# Designing a nanobody against an aminoglycoside acetyltransferase

Aminoglycoside N(6')-acetyltransferase type 1 is a bacterial enzyme that inactivates aminoglycoside antibiotics by acetylating them. Our binder is a nanobody, or VHH, of 112 residues. Nothing here was made or tested in a lab: every structure is computed and every effect on binding is a prediction.

The target sequence: MIQKAEAKDINILAKLASLLWNNHTINELIEEFSKIMSSQKAQFFIKYENDIPVGFAQCQLRYDYVEGSETSPVGYLEGIFVKSEYRNKGYAKELLAECELWAKDNGCREFASDCEINNKNSFQFHKAMNFIEVNRIICFIKKL

The starting nanobody: EVQLVESGGGLVQAGGSLRLSCVASGIFFRRRRYAWYRQPPGNERDWVATIDRGRINYADSVKGRFTVSRDNAKNTLYLQMNSLEPEDTATYYCWDSFLFIWGQGTLVTVSS

Co-folded model of the target and the binder:
């Protein structure tokens, strides 16, 4: 069962999200998610299997700039995660479908995402979900 | 508490320059997406520029004249505005597009 997350679910979300964004503390995630939820421009979804939270997705509205977009706002997948023991059951696809429906209900005509260039699993997921690659960047720095 | 505070606005002659600052109080400034918007008198807010990690994009109306940069050590986003024109007169806002937080704005007036 996938449920729209509410303020009471923030601790569950933060614990799941800490596995995806492991350079954030749980308290940092709780603070940020509280602000995001209050904006009403984002939605979190939680996937439950037998009352156990096994994954989540975070989607948001972006108004400023989205690579390759022709409309505004664009629905954007900010994060998606399924615990490793629950993968390959279609749960990430279900979570994404809920994000896309939410974005459509909020007037979006386009849905976008990004991933790190070396994250092959995320790249394969986006390809399988019919995203079109619109850009890559290579950043250089030199110390003088 | 996460806040954005703009500064550096003022009165400048056409052809002049200004640098706006936006100081962010927050945990992970360098990973956040930020944008500059402006609101001309009597109009809606218009997108000016976005910085997303290493990518910066500009509205056509400011491309080549405005430059965005960030200083992660100071949690500060900058907007360098050169070759200012009277139509650049607006209140300029910085925007955290991930947390949906606006700054209070700083007024820029460009006189002919």
């Amino acid at each position: 069962m996938i449920q729209k997350a509410e303020a009471k679910d923030i601790n569950i979300l933060a614990k799941l999200a800490s596995l995806l964004w492991n350079n954030h503390t749980i308290n940092e995630l709780i603070e940020e998610f509280s602000k995001i939820m209050s904006s009403q421009k984002a939605q979190f979804f939680i996937k439950y299997e037998n009352d156990i939270p096994v994954g989540f997705a975070q989607c948001q509205l972006r108004y400023d700039y989205v690579e390759g977009s022709e409309t505004s706002p664009v629905g954007y997948l900010e994060g998606i995660f399924v615990k490793s023991e629950y993968r390959n059951k279609g749960y990430a696809k279900e979570l994404l479908a809920e994000c896309e429906l939410w974005a459509k209900d909020n007037g979006c005509r386009e849905f976008a995402s990004d991933c790190e260039i070396n994250n092959k699993n995320s790249f394969q997921f986006h390809k399988a979900m019919n995203f079109i690659e619109v850009n890559r960047i290579i950043c250089f720095i030199k110390k003088l | 508490e996460v806040q954005l505070v703009e500064s550096g606005g003022g009165l400048v002659q056409a052809g002049g320059s200004l640098r706006l600052s936006c100081v962010a109080s927050g945990i992970f400034f360098r990973r956040r997406r930020y944008a500059w918007y402006r609101q001309p008198p009597g109009n809606e807010r218009d997108w000016v520029a976005t910085i997303d990690r290493g990518r910066i994009n500009y509205a056509d109306s400011v491309k080549g004249r405005f430059t965005v940069s960030r200083d992660n050590a100071k949690n500060t986003l900058y907007l360098q505005m050169n070759s200012l024109e009277p139509e650049d007169t607006a209140t300029y806002y910085c925007w955290d597009s991930f947390l949906f937080i606006w700054g209070q704005g700083t007024l820029v007036t460009v006189s002919s």

Residues are numbered sequentially along each chain, without an antibody numbering scheme. The site spans a helical stretch of the target carrying E32, K35, I36 and S39, strands bearing Q58, Q60, R62 and E78, and a loop that includes Y63, D64, Y65 and E67.

At the start, the nanobody's CDR3 lies against the helix and strands. Its CDR2 forms salt bridges with the target's R62, E67 and D114, while framework residues Y37 and W47 rest on the loop around D64. Each design mutates the best sequence so far, called the template, and is compared with it. All mutations are in the nanobody.

## L99I

L99I, in CDR3, leaves predicted binding about the same. Isoleucine packs against the target's E32 and I36 just as leucine does, so moving the branch in the side chain seems to matter little here. The starting sequence remains the template.

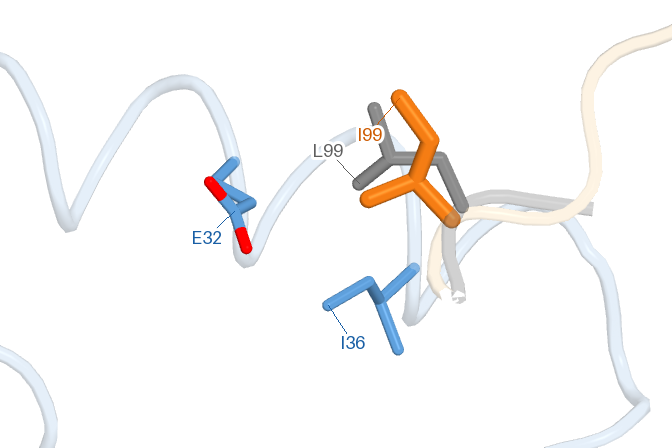
L99I beside the target's E32 and I36, with the old side chain in gray, the new one in orange and target residues in blue. The close-ups each come from a single predicted structure, whose polar contacts are dashed; the text follows the consensus of the predictions, so the two can differ.

## F28Y

Predicted binding hardly moves with F28Y in CDR1. The ring still lies against the target's H24, and now also touches and hydrogen bonds to N23. That extra bond brings no clear benefit, and the template keeps phenylalanine.

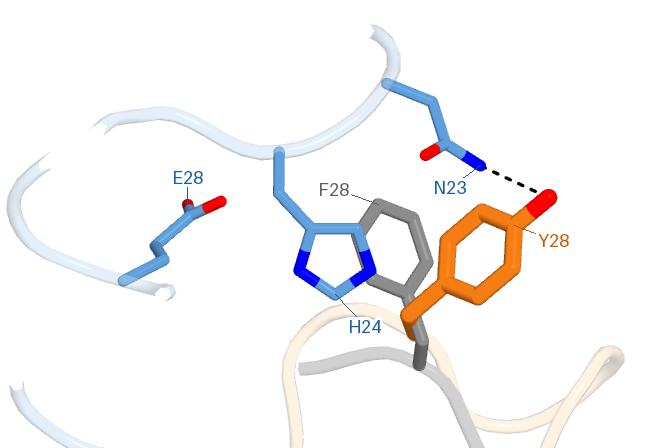
F28Y with the target's N23, H24 and E28.

## F100H

F100H, in CDR3, is predicted to impair binding severely. Phenylalanine sits against the target's S39, K41 and Q60, whereas the histidine design cannot be placed on the target with confidence. A smaller, more polar ring may cover this patch poorly, though there is no reliable structure to check. The mutation is dropped.

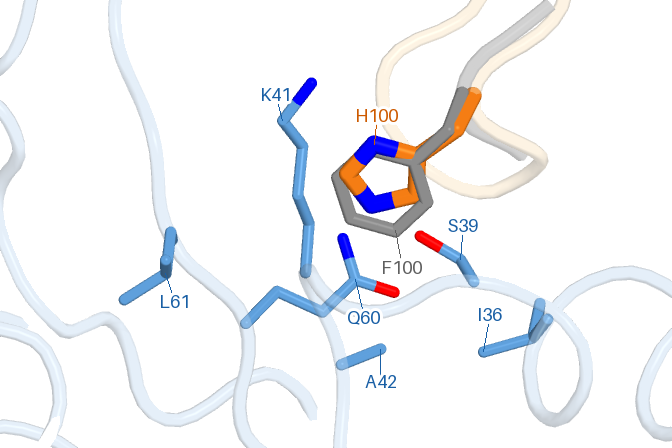
F100H with the target's I36, S39, K41, A42, Q60 and L61.

## F98Y

F98Y, also in CDR3, is predicted to improve binding. Phenylalanine packs on the target's I36 and E78 and makes a backbone hydrogen bond to Q60. Tyrosine keeps all of this, packs against Q60 too, and adds a hydrogen bond to Q58.

The hydroxyl probably helps by reaching a polar partner while the ring stays in place. Although the salt bridge from the nanobody's R32 to the target's E32 disappears, this design becomes the template.

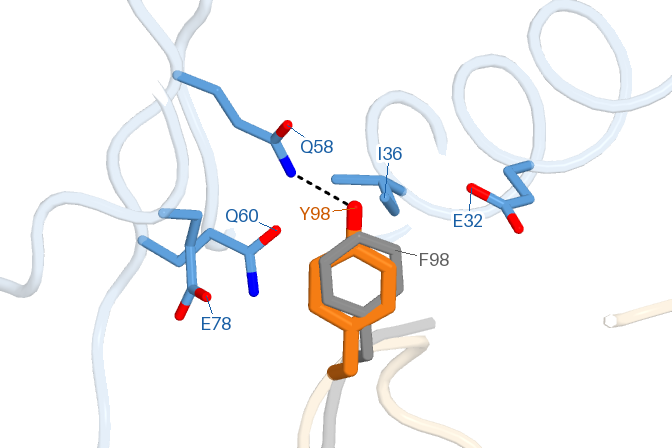
F98Y with the target's E32, I36, Q58, Q60 and E78.

## Y98A and F100L

Together, Y98A and F100L are predicted to impair binding. Alanine only grazes the target's I36 and Q60 and loses the hydrogen bond to Q58, while leucine retains phenylalanine's contacts with S39, K41 and Q60. In CDR2, D52 also loses its salt bridge to the target's R62.

The missing tyrosine is the likelier cause, but the paired mutations cannot be separated. Neither is kept.

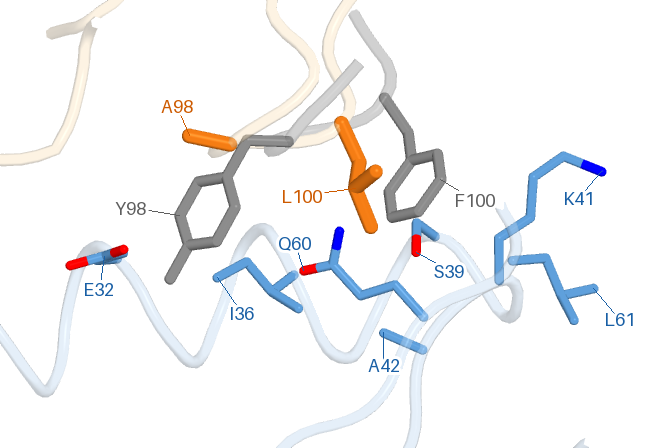
Y98A and F100L with the target's E32, I36, S39, K41, A42, Q60 and L61.

## R55I

R55I, in CDR2, has no appreciable effect on predicted binding. Isoleucine gives up arginine's salt bridge to the target's E67 but still packs against I137. The bridge therefore looks dispensable, perhaps because water competes well for both charges. The template stays as it is.

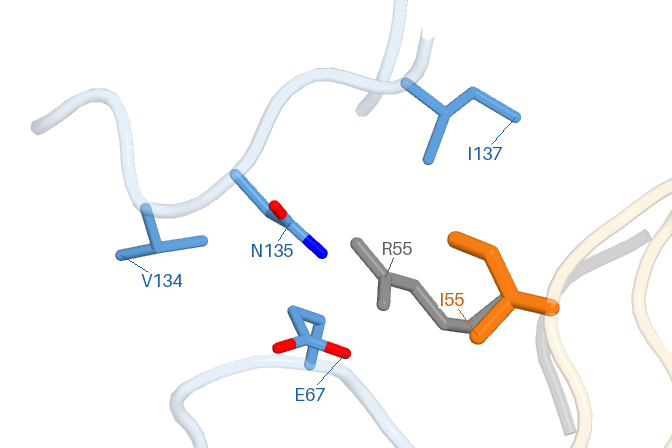
R55I with the target's E67, V134, N135 and I137.

## L99E

With L99E, binding is predicted to be greatly impaired. The template's leucine rests on the target's I36, but the glutamate design yields no trustworthy pose. A carboxylate is plausibly a poor neighbor for both the hydrophobic I36 and the acidic E32 nearby. Leucine stays.

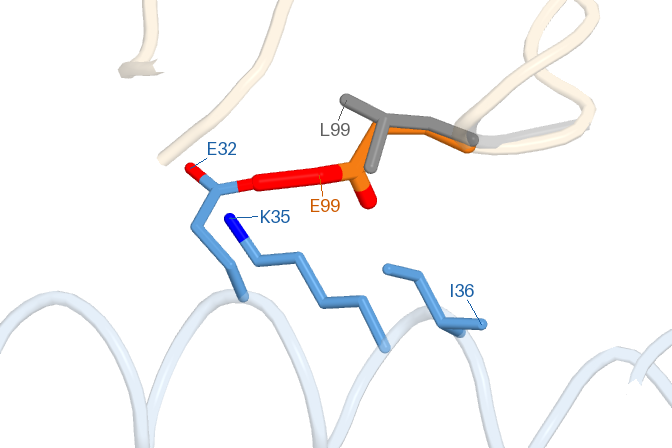
L99E with the target's E32, K35 and I36.

## T50V and R55Y

The CDR2 pair T50V and R55Y is predicted to impair binding. Valine keeps threonine's packing on the target's Y65 but has no hydroxyl to bond with D64. Tyrosine trades arginine's salt bridge with E67 for a hydrogen bond, and packs on Y65 and E67 instead of I137.

Since R55I tolerates losing the salt bridge, suspicion falls on the missing bond to D64, although the bulky tyrosine could also contribute. Both mutations are discarded.

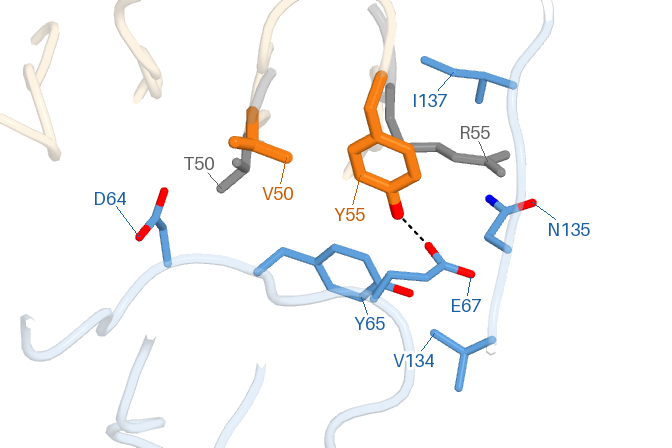
T50V and R55Y with the target's D64, Y65, E67, V134, N135 and I137.

## F28R

F28R leaves the binding prediction essentially unchanged. In this template, phenylalanine lies against the target's E32, while arginine finds no lasting partner. Elsewhere, the nanobody's R31 gains a salt bridge to the target's E78, and Y98 picks up E32, which may offset the loss. The template is retained.

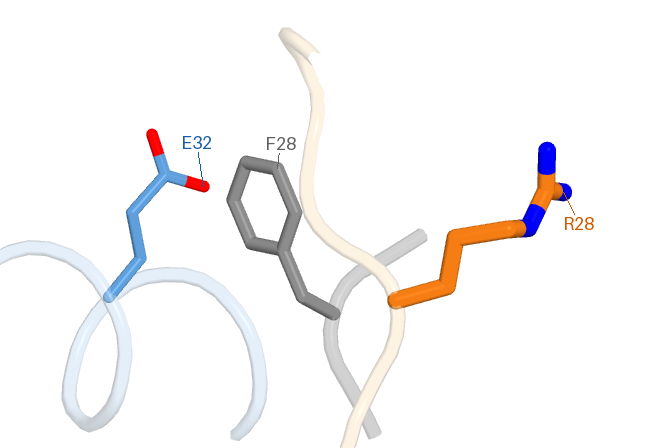
F28R with the target's E32.

## R31K and F100Y

Combining R31K in CDR1 with F100Y is predicted to improve binding. The template's R31 has no stable contact, whereas lysine forms a salt bridge with the target's E78 and a hydrogen bond to its backbone, despite sitting near the like-charged R62.

Y100 preserves the packing on the target's S39, K41 and Q60 and extends it to Y63. It also hydrogen bonds to Q60 and to the backbones of K41 and L61. Both mutations gain plausible interactions, so neither can claim the credit alone. The pair joins F98Y in the new template.

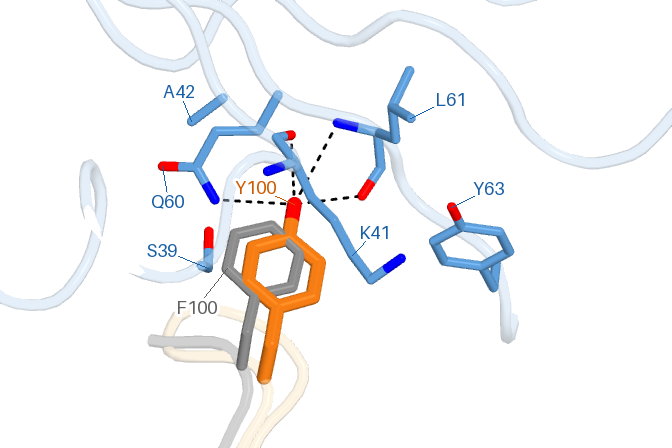
F100Y with the target's S39, K41, A42, Q60, L61 and Y63.

## Y98H

Y98H is predicted to impair binding sharply. In this template, tyrosine hydrogen bonds to the target's E32 and Q58, packs on E32, I36, Q60 and E78, and keeps its backbone bond to Q60. Histidine merely brushes I36, Q60 and E78. It is polar and aromatic, but probably too short to span the same space. Tyrosine stays.

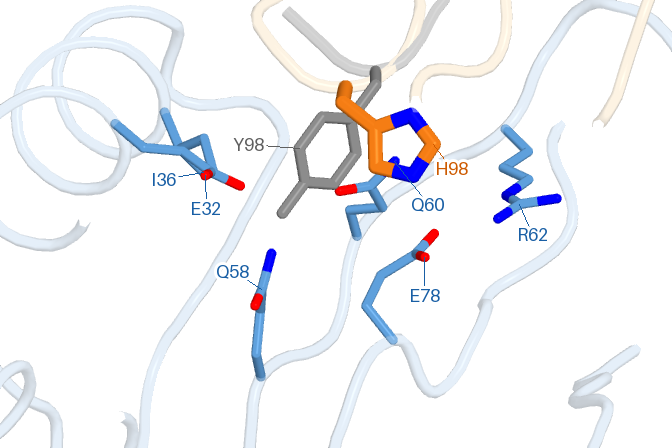
Y98H with the target's E32, I36, Q58, Q60, R62 and E78.

## G54T

Binding is predicted to hold steady with G54T in CDR2. Glycine has no persistent contact, and threonine only skims the target's I137 and C139. There seems to be room for a small side chain but little for it to grip, and the template keeps glycine.

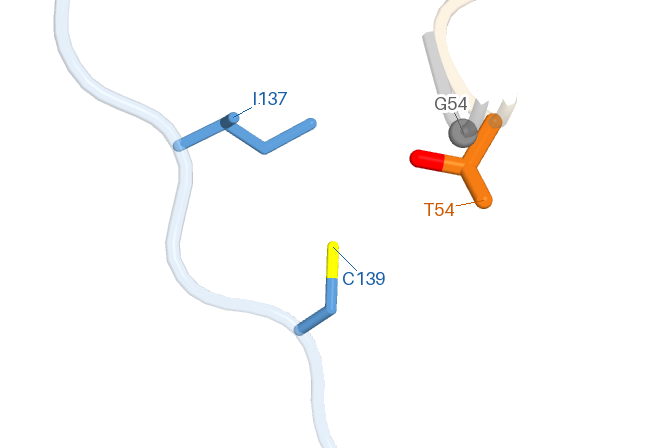
G54T with the target's I137 and C139.

## Y98F

Reverting with Y98F is predicted to impair binding heavily. Phenylalanine keeps the ring's packing and the backbone bond to the target's Q60, but loses the hydrogen bonds to E32 and Q58. The nanobody's W95 and Y100 also lose touch with the target's Y63.

Only a hydroxyl has been removed, making this the clearest sign that the group matters, possibly by holding CDR3 in position. The reversion is not kept.

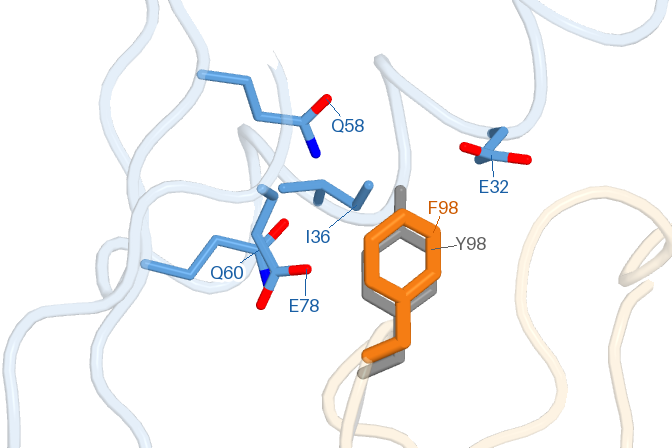
Y98F with the target's E32, I36, Q58, Q60 and E78.

## F28Y on the current template

This time, F28Y is predicted to impair binding. Phenylalanine has no steady contact here, and tyrosine gains packing on the target's H24. However, the nanobody's R30 stops packing on the target's E32, and W95 loses Y63.

The new contact may come at the price of a shifted CDR1. A mutation that is neutral in one background can be costly in another, and the template is unchanged.

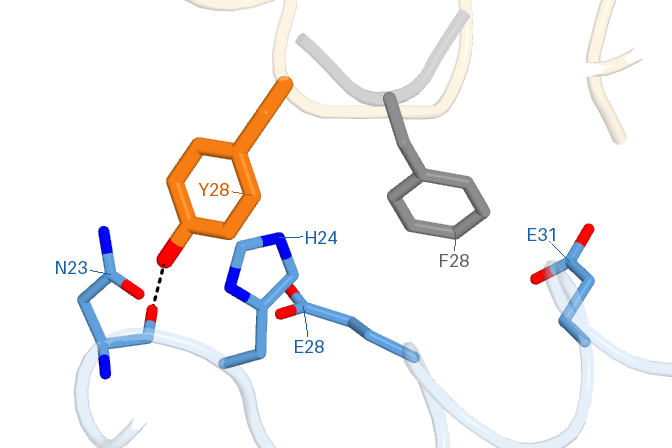
F28Y with the target's N23, H24, E28 and E31.

## L99A

For L99A, the prediction is strongly impaired binding. Leucine packs against the target's K35 and I36, while alanine makes only glancing contact with E32 and I36. Together with L99E, this suggests that the position needs hydrophobic bulk against the helix. The mutation is set aside.

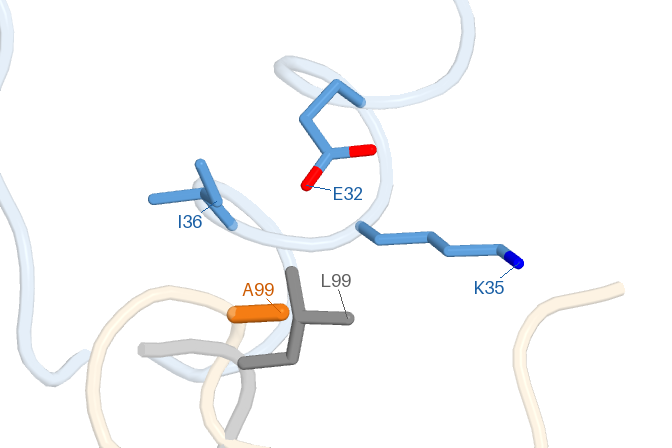
L99A with the target's E32, K35 and I36.

## S97N

S97N, in CDR3, is predicted to impair binding. Serine scarcely reaches the target's D64, whereas asparagine packs against it and forms a hydrogen bond. Meanwhile, the nanobody's T50 loses its packing on the target's Y65, and Y100 loses Y63. The larger side chain may disturb the fit along this loop, so serine stays.

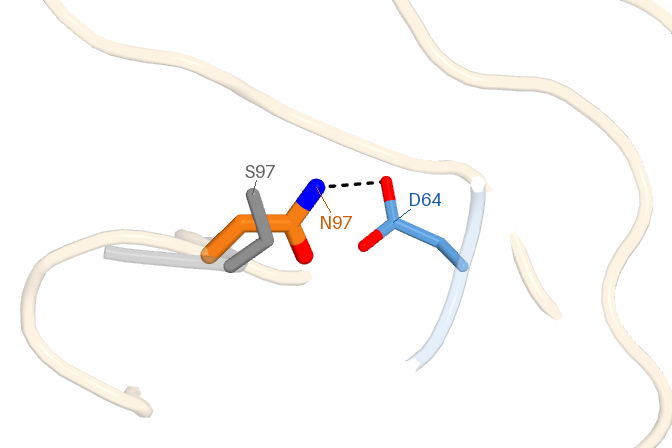
S97N with the target's D64.

## Y98L

Y98L is predicted to impair binding by a wide margin. Of tyrosine's contacts, leucine retains only the backbone bond to the target's Q60. The nanobody's R30 also loses its hold on the target's H24 and E32. Hydrophobic bulk alone appears unable to replace a ring tipped with a hydroxyl, and the template keeps Y98.

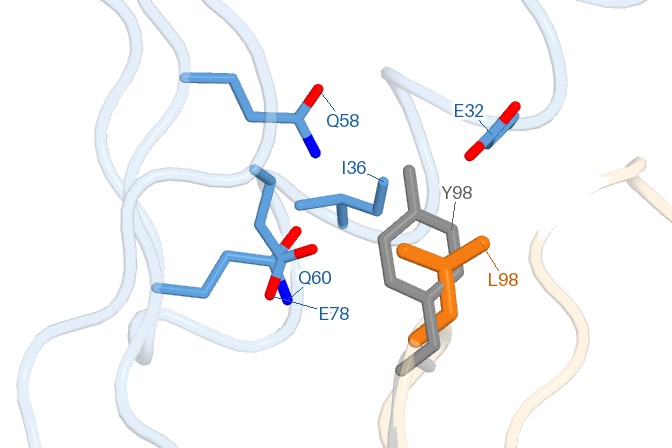
Y98L with the target's E32, I36, Q58, Q60 and E78.

## L99I on the current template

In this background, L99I is predicted to improve binding. Leucine packs on the target's K35 and I36, while isoleucine touches just K35. The nanobody's F29 gains contact with K35, and Y98 loses its packing on the target's E78. These shifts do not clearly explain why a previously neutral mutation now helps. It is carried forward.

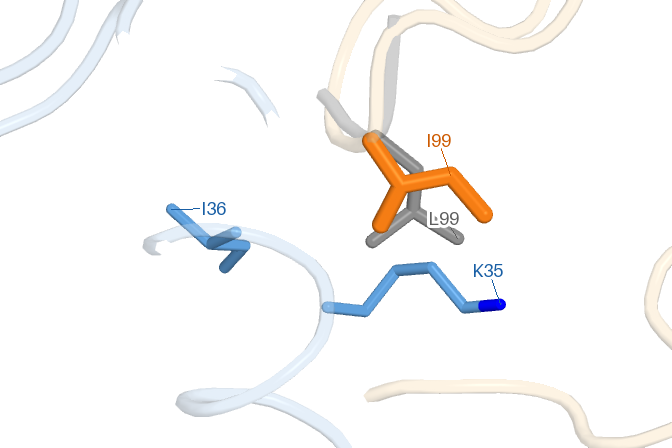
L99I with the target's K35 and I36.

## The best design

The best design carries R31K, F98Y, L99I and F100Y. Its predicted binding is far better than that of the starting nanobody, and its interface is modelled with confidence.

The final sequence: EVQLVESGGGLVQAGGSLRLSCVASGIFFRKRRYAWYRQPPGNERDWVATIDRGRINYADSVKGRFTVSRDNAKNTLYLQMNSLEPEDTATYYCWDSYIYIWGQGTLVTVSS

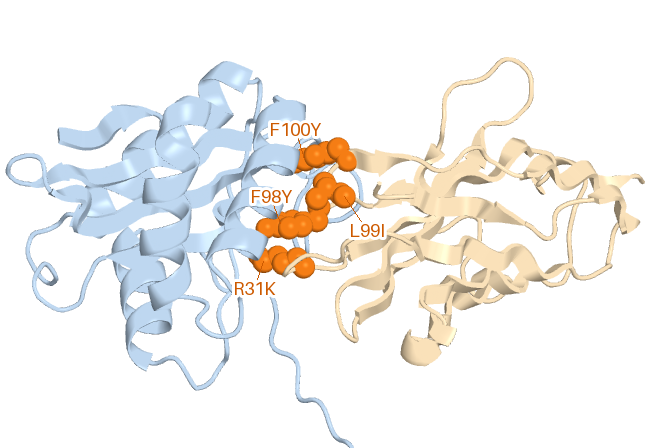
The whole final complex, with the target in pale blue, the nanobody in pale orange and side chains that differ from the start as orange spheres.

## What this target wants from a binder

Above all, the predictions favor a particular CDR3. Position 98 wants tyrosine, with its ring against the target's I36 and Q60 and its hydroxyl reaching E32 and Q58. Position 99 wants a substantial aliphatic side chain against the helix around K35, with isoleucine preferred in the final background. Position 100 suits a large aromatic over S39 and K41. Tyrosine there adds hydrogen bonds, though its predicted benefit is seen only alongside R31K.

Around this core, the final model pairs basic CDR1 residues with target acids: R30 with E32, and K31 and R33 with E78. The nanobody's T50 bonds to the target's D64 and seems worth preserving, as does the small serine at 97. Positions 54 and 55 tolerate some change, while the response at 28 depends on the background.

The predictions argue against replacing Y98, putting glutamate or alanine at 99, or using histidine at 100. They also discourage chasing an extra contact, as at 28 or 97, when existing ones are lost along the way.